# Substitutions in an antibody Fv against TonB

The surface this antibody covered on the bacterial energy transducer TonB ran from a short stretch of helix, across the face of several strands, to the neighbouring loops. It mixed exposed hydrophobic side chains with polar groups and accessible backbone.

Target sequence: MLLGHLEQHRRYPRGAERLRQQGVAYVRFAVDRQGNARNIRIGQSSGHPLLDAETLETVRRGSPVPAPPPEIGGDPVEVMVPVAFFIRRR

Starting Fv: VH: QVQLQQSGAELVRPGTSVKVSCKASGYTFTDYPIEWIKQRPGQGLEWIGVIYPYNGKTNYNEKFRVKATLTADKSSSTAYMQLSSLTSDDSAVYFCARQLFEYWGQGTLVTVSA VL: DIVMTQAAPSVPVTPGESVSISCRSSKSLELGDGKPLLFWFLQRPGQSPQVLIYRASDRFSGVPDRFSGSGSGTAFTLRISRVEAEDVGVYYCMQMFMPEPTFGSGTRLEIK

HC and LC denote the antibody's heavy and light chains, each numbered sequentially; residues without a chain label belong to TonB. All structures and binding effects described here came from computation, not experiment. Each mutant was built on the best design so far and compared with it.

## LC P99E

With LC P99E present, the antibody's hold on TonB was predicted to loosen. LC Pro99, in CDR-L3, had rested against Tyr26, Gln44 and Met80, whereas the mutant could not be placed with confidence. A charged, flexible glutamate may be a poor replacement for a compact nonpolar ring beside tyrosine and methionine. The proline stayed.

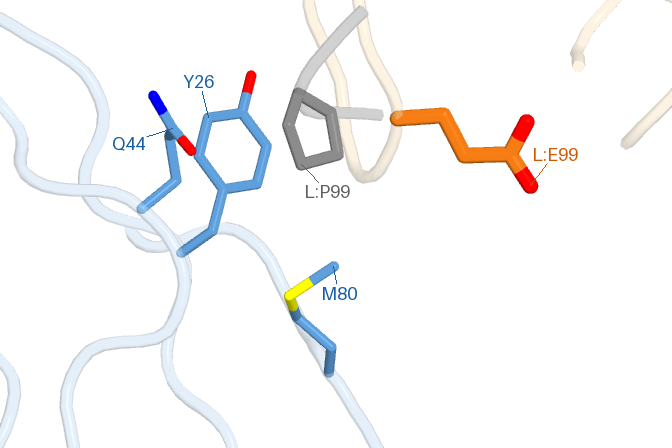
LC P99E laid onto the earlier pose near Tyr26, Gln44 and Met80, with the old side chain in gray, the new one in orange and target residues in blue. Here and below, any dashes link polar atoms that lie close in one sampled model; the text follows the consensus of the predictions, so the two can differ.

## LC P99Y

Our calculations indicated that LC P99Y strongly disfavored complex formation. Again, no reliable pose emerged to replace the proline's packing on Tyr26, Gln44 and Met80. Tyrosine offers ample nonpolar surface, so this site probably depended on proline's small size or its restraint of the loop backbone.

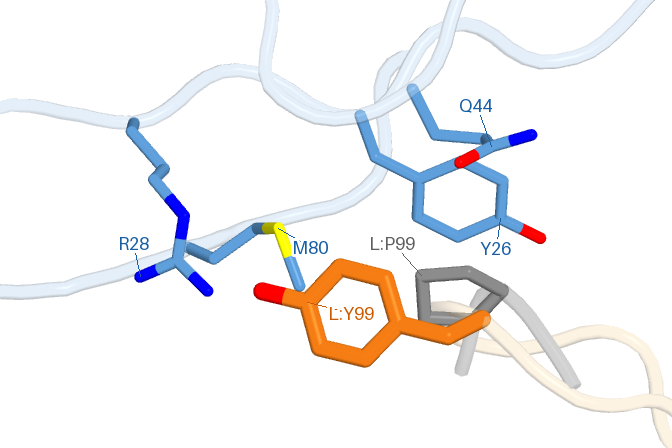
LC P99Y laid onto the earlier pose near Tyr26, Arg28, Gln44 and Met80.

## LC D33S

Per the modelling, LC D33S appeared to boost binding greatly. LC Asp33, in CDR-L1, had placed its negative charge close to Glu7 on the TonB helix. Serine instead hydrogen-bonded to Glu7 through both backbone and side chain, and the backbone of LC Pro99 gained a hydrogen bond to Gln44. Turning repulsion into hydrogen bonding likely explained the gain, and this mutant became the best design so far.

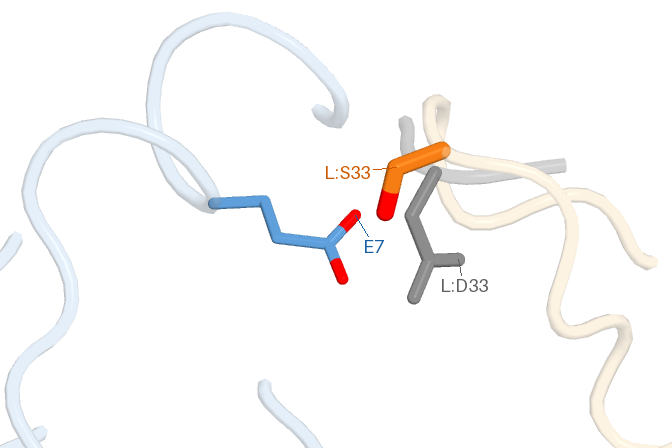
LC D33S beside Glu7.

## LC S33K

LC S33K seemed unfavorable to predicted binding. The serine's hydrogen bonds to Glu7 disappeared, and lysine found no stable partner. Opposite charges do not guarantee a salt bridge: a short hydroxyl side chain apparently suited the geometry better than a long, mobile one. Serine was kept.

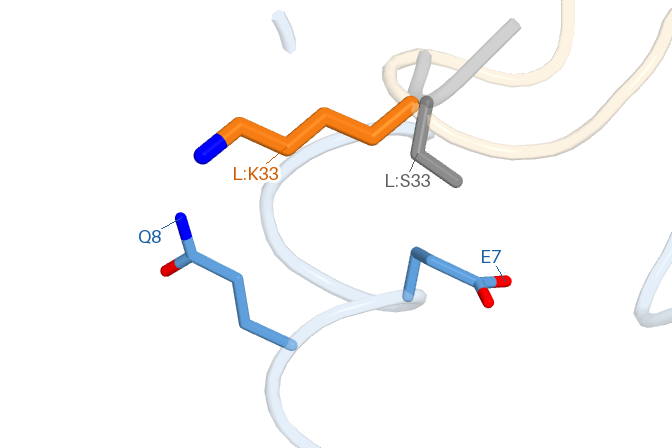
LC S33K near Glu7 and Gln8.

## HC Y52G

Once HC Y52G was introduced, the modelled grip weakened sharply. HC Tyr52, in CDR-H2, had lain against Ser45 and Gly47 and hydrogen-bonded to the Ser45 backbone. Glycine made no lasting contact. Tyrosine probably suited this loop because its ring could cover small residues while its hydroxyl reached exposed backbone, and it was retained.

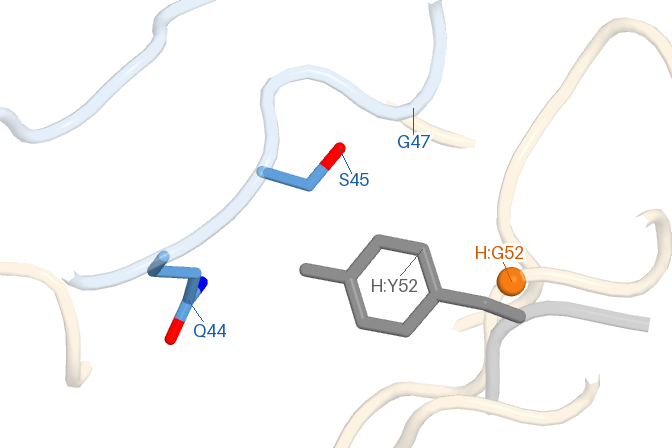
HC Y52G near Gln44, Ser45 and Gly47.

## HC L100P, LC S33V and LC P99G

The calculations indicated that HC L100P, LC S33V and LC P99G together strongly disfavored the complex, which had no dependable pose. HC Leu100, in CDR-H3, had packed against Gln22, Gly23 and Phe86; LC Ser33 had bonded to Glu7; and LC Pro99 had engaged Tyr26, Gln44 and Met80. The mutant shortened a hydrophobic side chain, removed a hydroxyl and freed a constrained backbone all at once, so no single substitution could be blamed. None was kept.

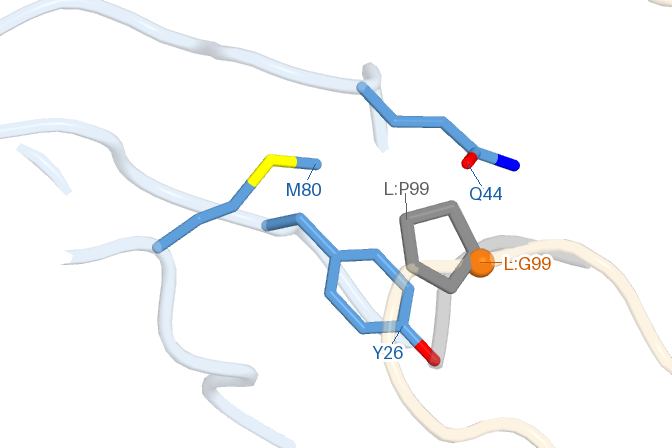
LC P99G near Tyr26, Gln44 and Met80.

## LC L37K

In the model, LC L37K appeared to compromise binding severely. LC Leu37, in CDR-L1, had sat against Val24 and Pro82, and with lysine the pose became uncertain. Burying a charge on this hydrophobic patch would plausibly cost hydration without supplying a partner. Leucine stayed.

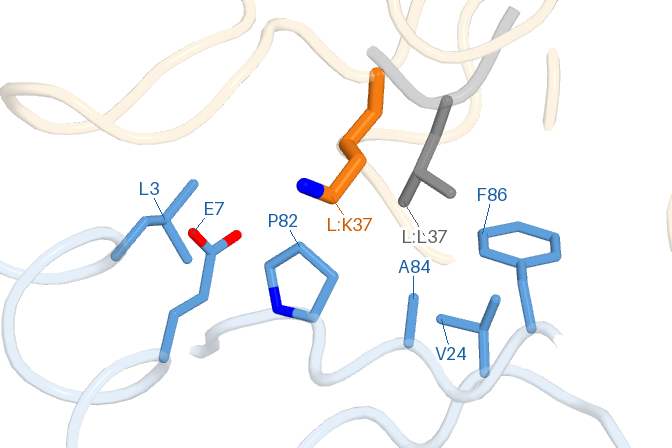
LC L37K among Leu3, Glu7, Val24, Pro82, Ala84 and Phe86.

## HC P33F, HC Q99R and LC L37V

Combining HC P33F, HC Q99R and LC L37V seemed highly unfavorable to computed binding. Beforehand, HC Pro33 had touched Gly47, HC Gln99 had hydrogen-bonded to His48 and the backbones of Gln22 and Ser46, and LC Leu37 had covered Val24 and Pro82. The mutant gave no trustworthy pose and was dropped. The bulkier HC residues may have crowded the loops, or valine may have fallen short of the hydrophobic patch; these effects could not be separated.

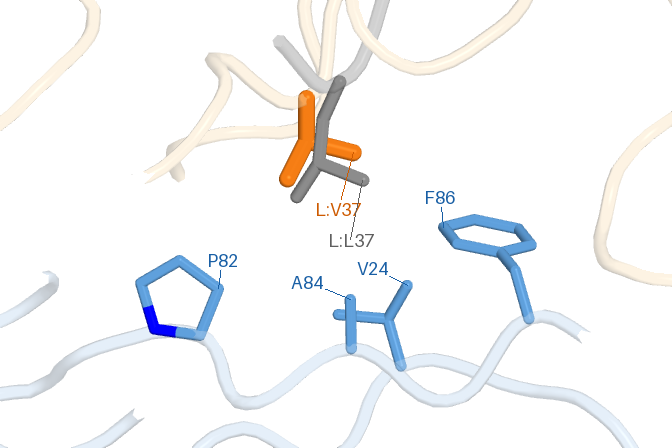
LC L37V near Val24, Pro82, Ala84 and Phe86.

## LC P101K

With LC P101K in place, the hold on TonB was predicted to tighten. LC Pro101, in CDR-L3, had made no consistent contact, whereas lysine reached Gln44 and hydrogen-bonded to it. LC Met96 also gained packing on Val24, although HC Asn59 lost its hydrogen bond to Gln44. A long donor side chain may have helped by recruiting an idle position. This became the best design so far.

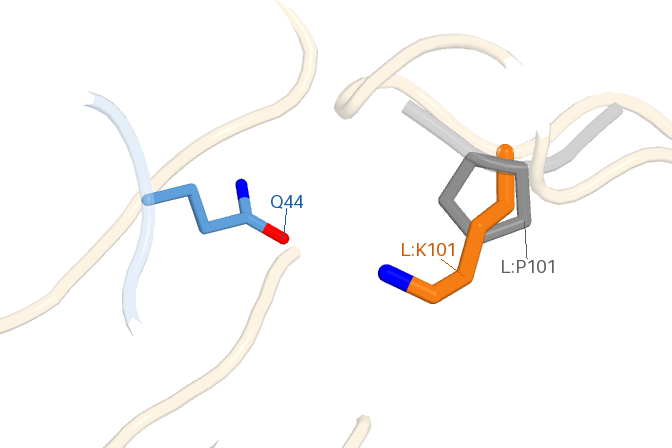
LC P101K beside Gln44.

## HC Q99N

Our calculations indicated that HC Q99N was roughly neutral toward complex formation. HC Gln99, in CDR-H3, had hydrogen-bonded to His48 and the Ser46 backbone; the shorter asparagine only grazed Gln22 and Ser46. The bond from LC Lys101 to Gln44 also vanished. The contacts did not explain why these losses cost so little. Glutamine remained in the design.

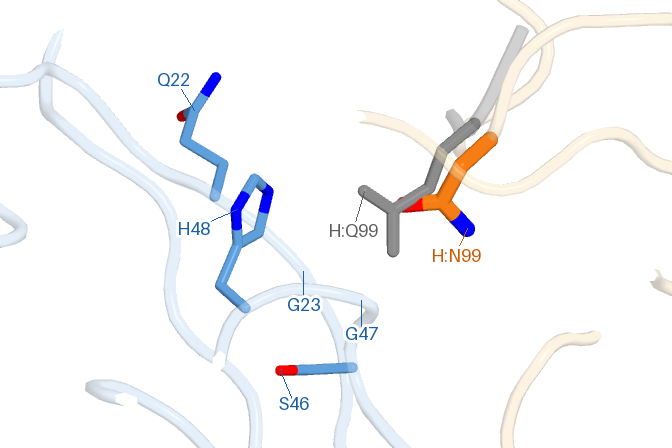
HC Q99N near Gln22, Gly23, Ser46, Gly47 and His48.

## LC L31K

According to the prediction, LC L31K greatly compromised binding. LC Leu31, in CDR-L1, had packed on Pro82, but lysine merely brushed Met1. LC Ser33 lost its bonds to Glu7, and LC Lys101 its bond to Gln44. New contacts from HC Asp31 to His48 and HC Tyr52 to Gln44 evidently did not compensate. Losing the leucine's fit may have unseated this side of the LC, and the mutant was set aside.

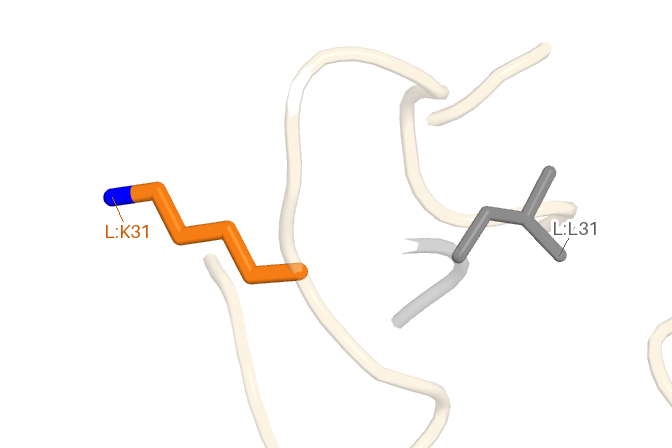
LC L31K, with the old binder laid onto the new pose and no target residue close enough to be drawn.

## LC L31F

LC L31F seemed unfavorable to modelled binding. Phenylalanine kept the contact with Pro82 and extended to Leu3, Val83 and Ala84, so the contacts alone did not account for the decline. Taken with the lysine result, this suggested that the site preferred leucine's size and shape as well as its hydrophobicity. Leucine was retained.

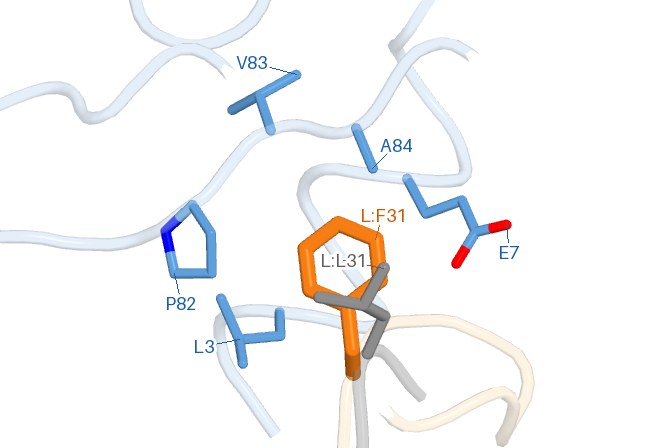
LC L31F among Leu3, Glu7, Pro82, Val83 and Ala84.

## LC F97L, LC P99Y and LC K101A

When LC F97L, LC P99Y and LC K101A were present together, the predicted hold loosened drastically. In CDR-L3, LC Phe97 had packed on Leu3 and Pro82, LC Pro99 had packed on Tyr26, Gln44 and Met80, and LC Lys101 had bonded to Gln44. The mutant's placement was unresolved, and it was discarded. LC P99Y had been very damaging alone in the starting design and may have sufficed here, leaving the other effects unknown.

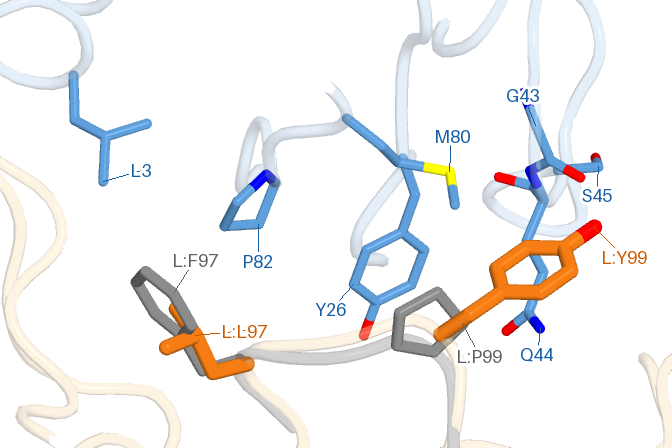
LC P99Y and LC F97L laid onto the earlier pose near Leu3, Tyr26, Gln44, Met80 and Pro82.

## HC Y32R, HC P33K and HC Q99N

The calculations indicated that HC Y32R, HC P33K and HC Q99N jointly favored complex formation. In CDR-H1, HC Arg32 packed on His48 as the tyrosine had, and HC Lys33 packed on Ser46 where the proline had met Gly47. HC Asn99 gave up the glutamine's hydrogen bonds, only skimming Gln22, Ser46 and His48, while HC Asn59 gained a bond to the Gly43 backbone.

HC Q99N had been neutral alone, which pointed toward the CDR-H1 pair or a combined effect. No salt bridge appeared, so the long side chains may simply have fitted the loop better. All three were carried forward.

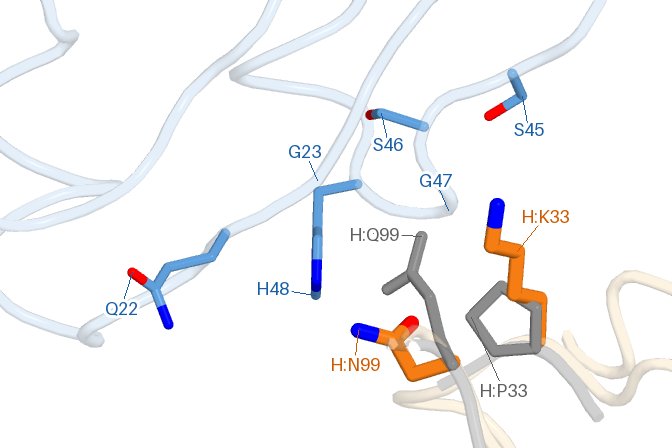
HC Q99N and HC P33K near Gln22, Ser46, Gly47 and His48.

## LC G34E

Per the modelling, LC G34E appeared to leave binding about unchanged. LC Gly34, in CDR-L1, had made no persistent contact. Glutamate formed a salt bridge with Arg10, packed on Glu7 and hydrogen-bonded to it through the backbone, but also brought like charges together. Attraction and repulsion plausibly cancelled, and glycine stayed.

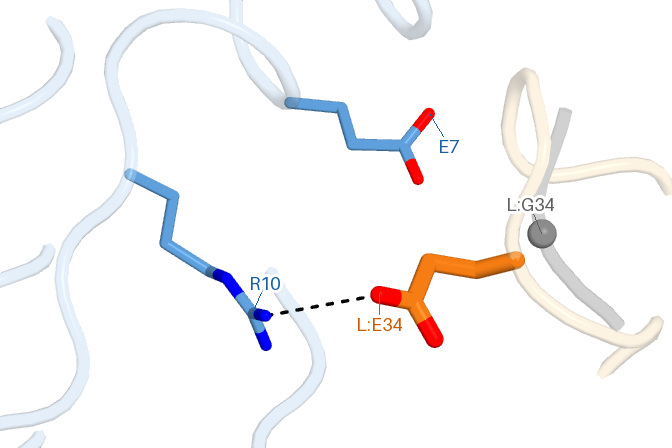
LC G34E near Glu7 and Arg10.

## The resulting design

The best design overall carried LC D33S, LC P101K, HC Y32R, HC P33K and HC Q99N. It had a confidently modelled interface and was predicted to bind far better than the starting Fv.

Final Fv: VH: QVQLQQSGAELVRPGTSVKVSCKASGYTFTDRKIEWIKQRPGQGLEWIGVIYPYNGKTNYNEKFRVKATLTADKSSSTAYMQLSSLTSDDSAVYFCARNLFEYWGQGTLVTVSA VL: DIVMTQAAPSVPVTPGESVSISCRSSKSLELGSGKPLLFWFLQRPGQSPQVLIYRASDRFSGVPDRFSGSGSGTAFTLRISRVEAEDVGVYYCMQMFMPEKTFGSGTRLEIK

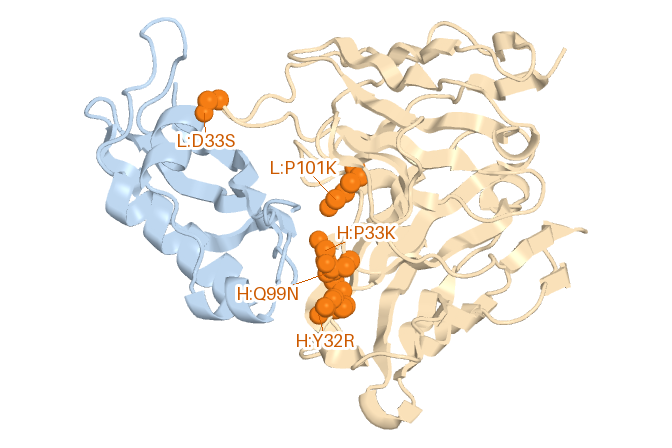
The final complex, with TonB in pale blue, the antibody in pale orange and side chains that differ from the start as orange spheres.

## What TonB wants from a binder

The predictions favored well-fitted nonpolar side chains on the strand face: leucine at LC 31 and LC 37 over Pro82 and Val24, and proline at LC 99 against Tyr26 and Met80. LC Phe97 on Leu3 and HC Leu100 on Phe86 extended this packing, though neither was changed alone.

At the polar edges, they favored a small hydrogen-bonding residue, serine, at LC 33 facing Glu7, lysine at LC 101 within reach of Gln44, and tyrosine at HC 52 over Ser45 and Gly47. HC Arg32, Lys33 and Asn99 were favored as a set beside Ser46 and His48.

They disfavored acid or lysine at LC 33, charge on the hydrophobic patch, aromatic bulk at LC 31 or LC 99, and removal of the HC 52 side chain. Added contacts did not reliably improve predicted binding; shape and neighbouring charge seemed to matter as much.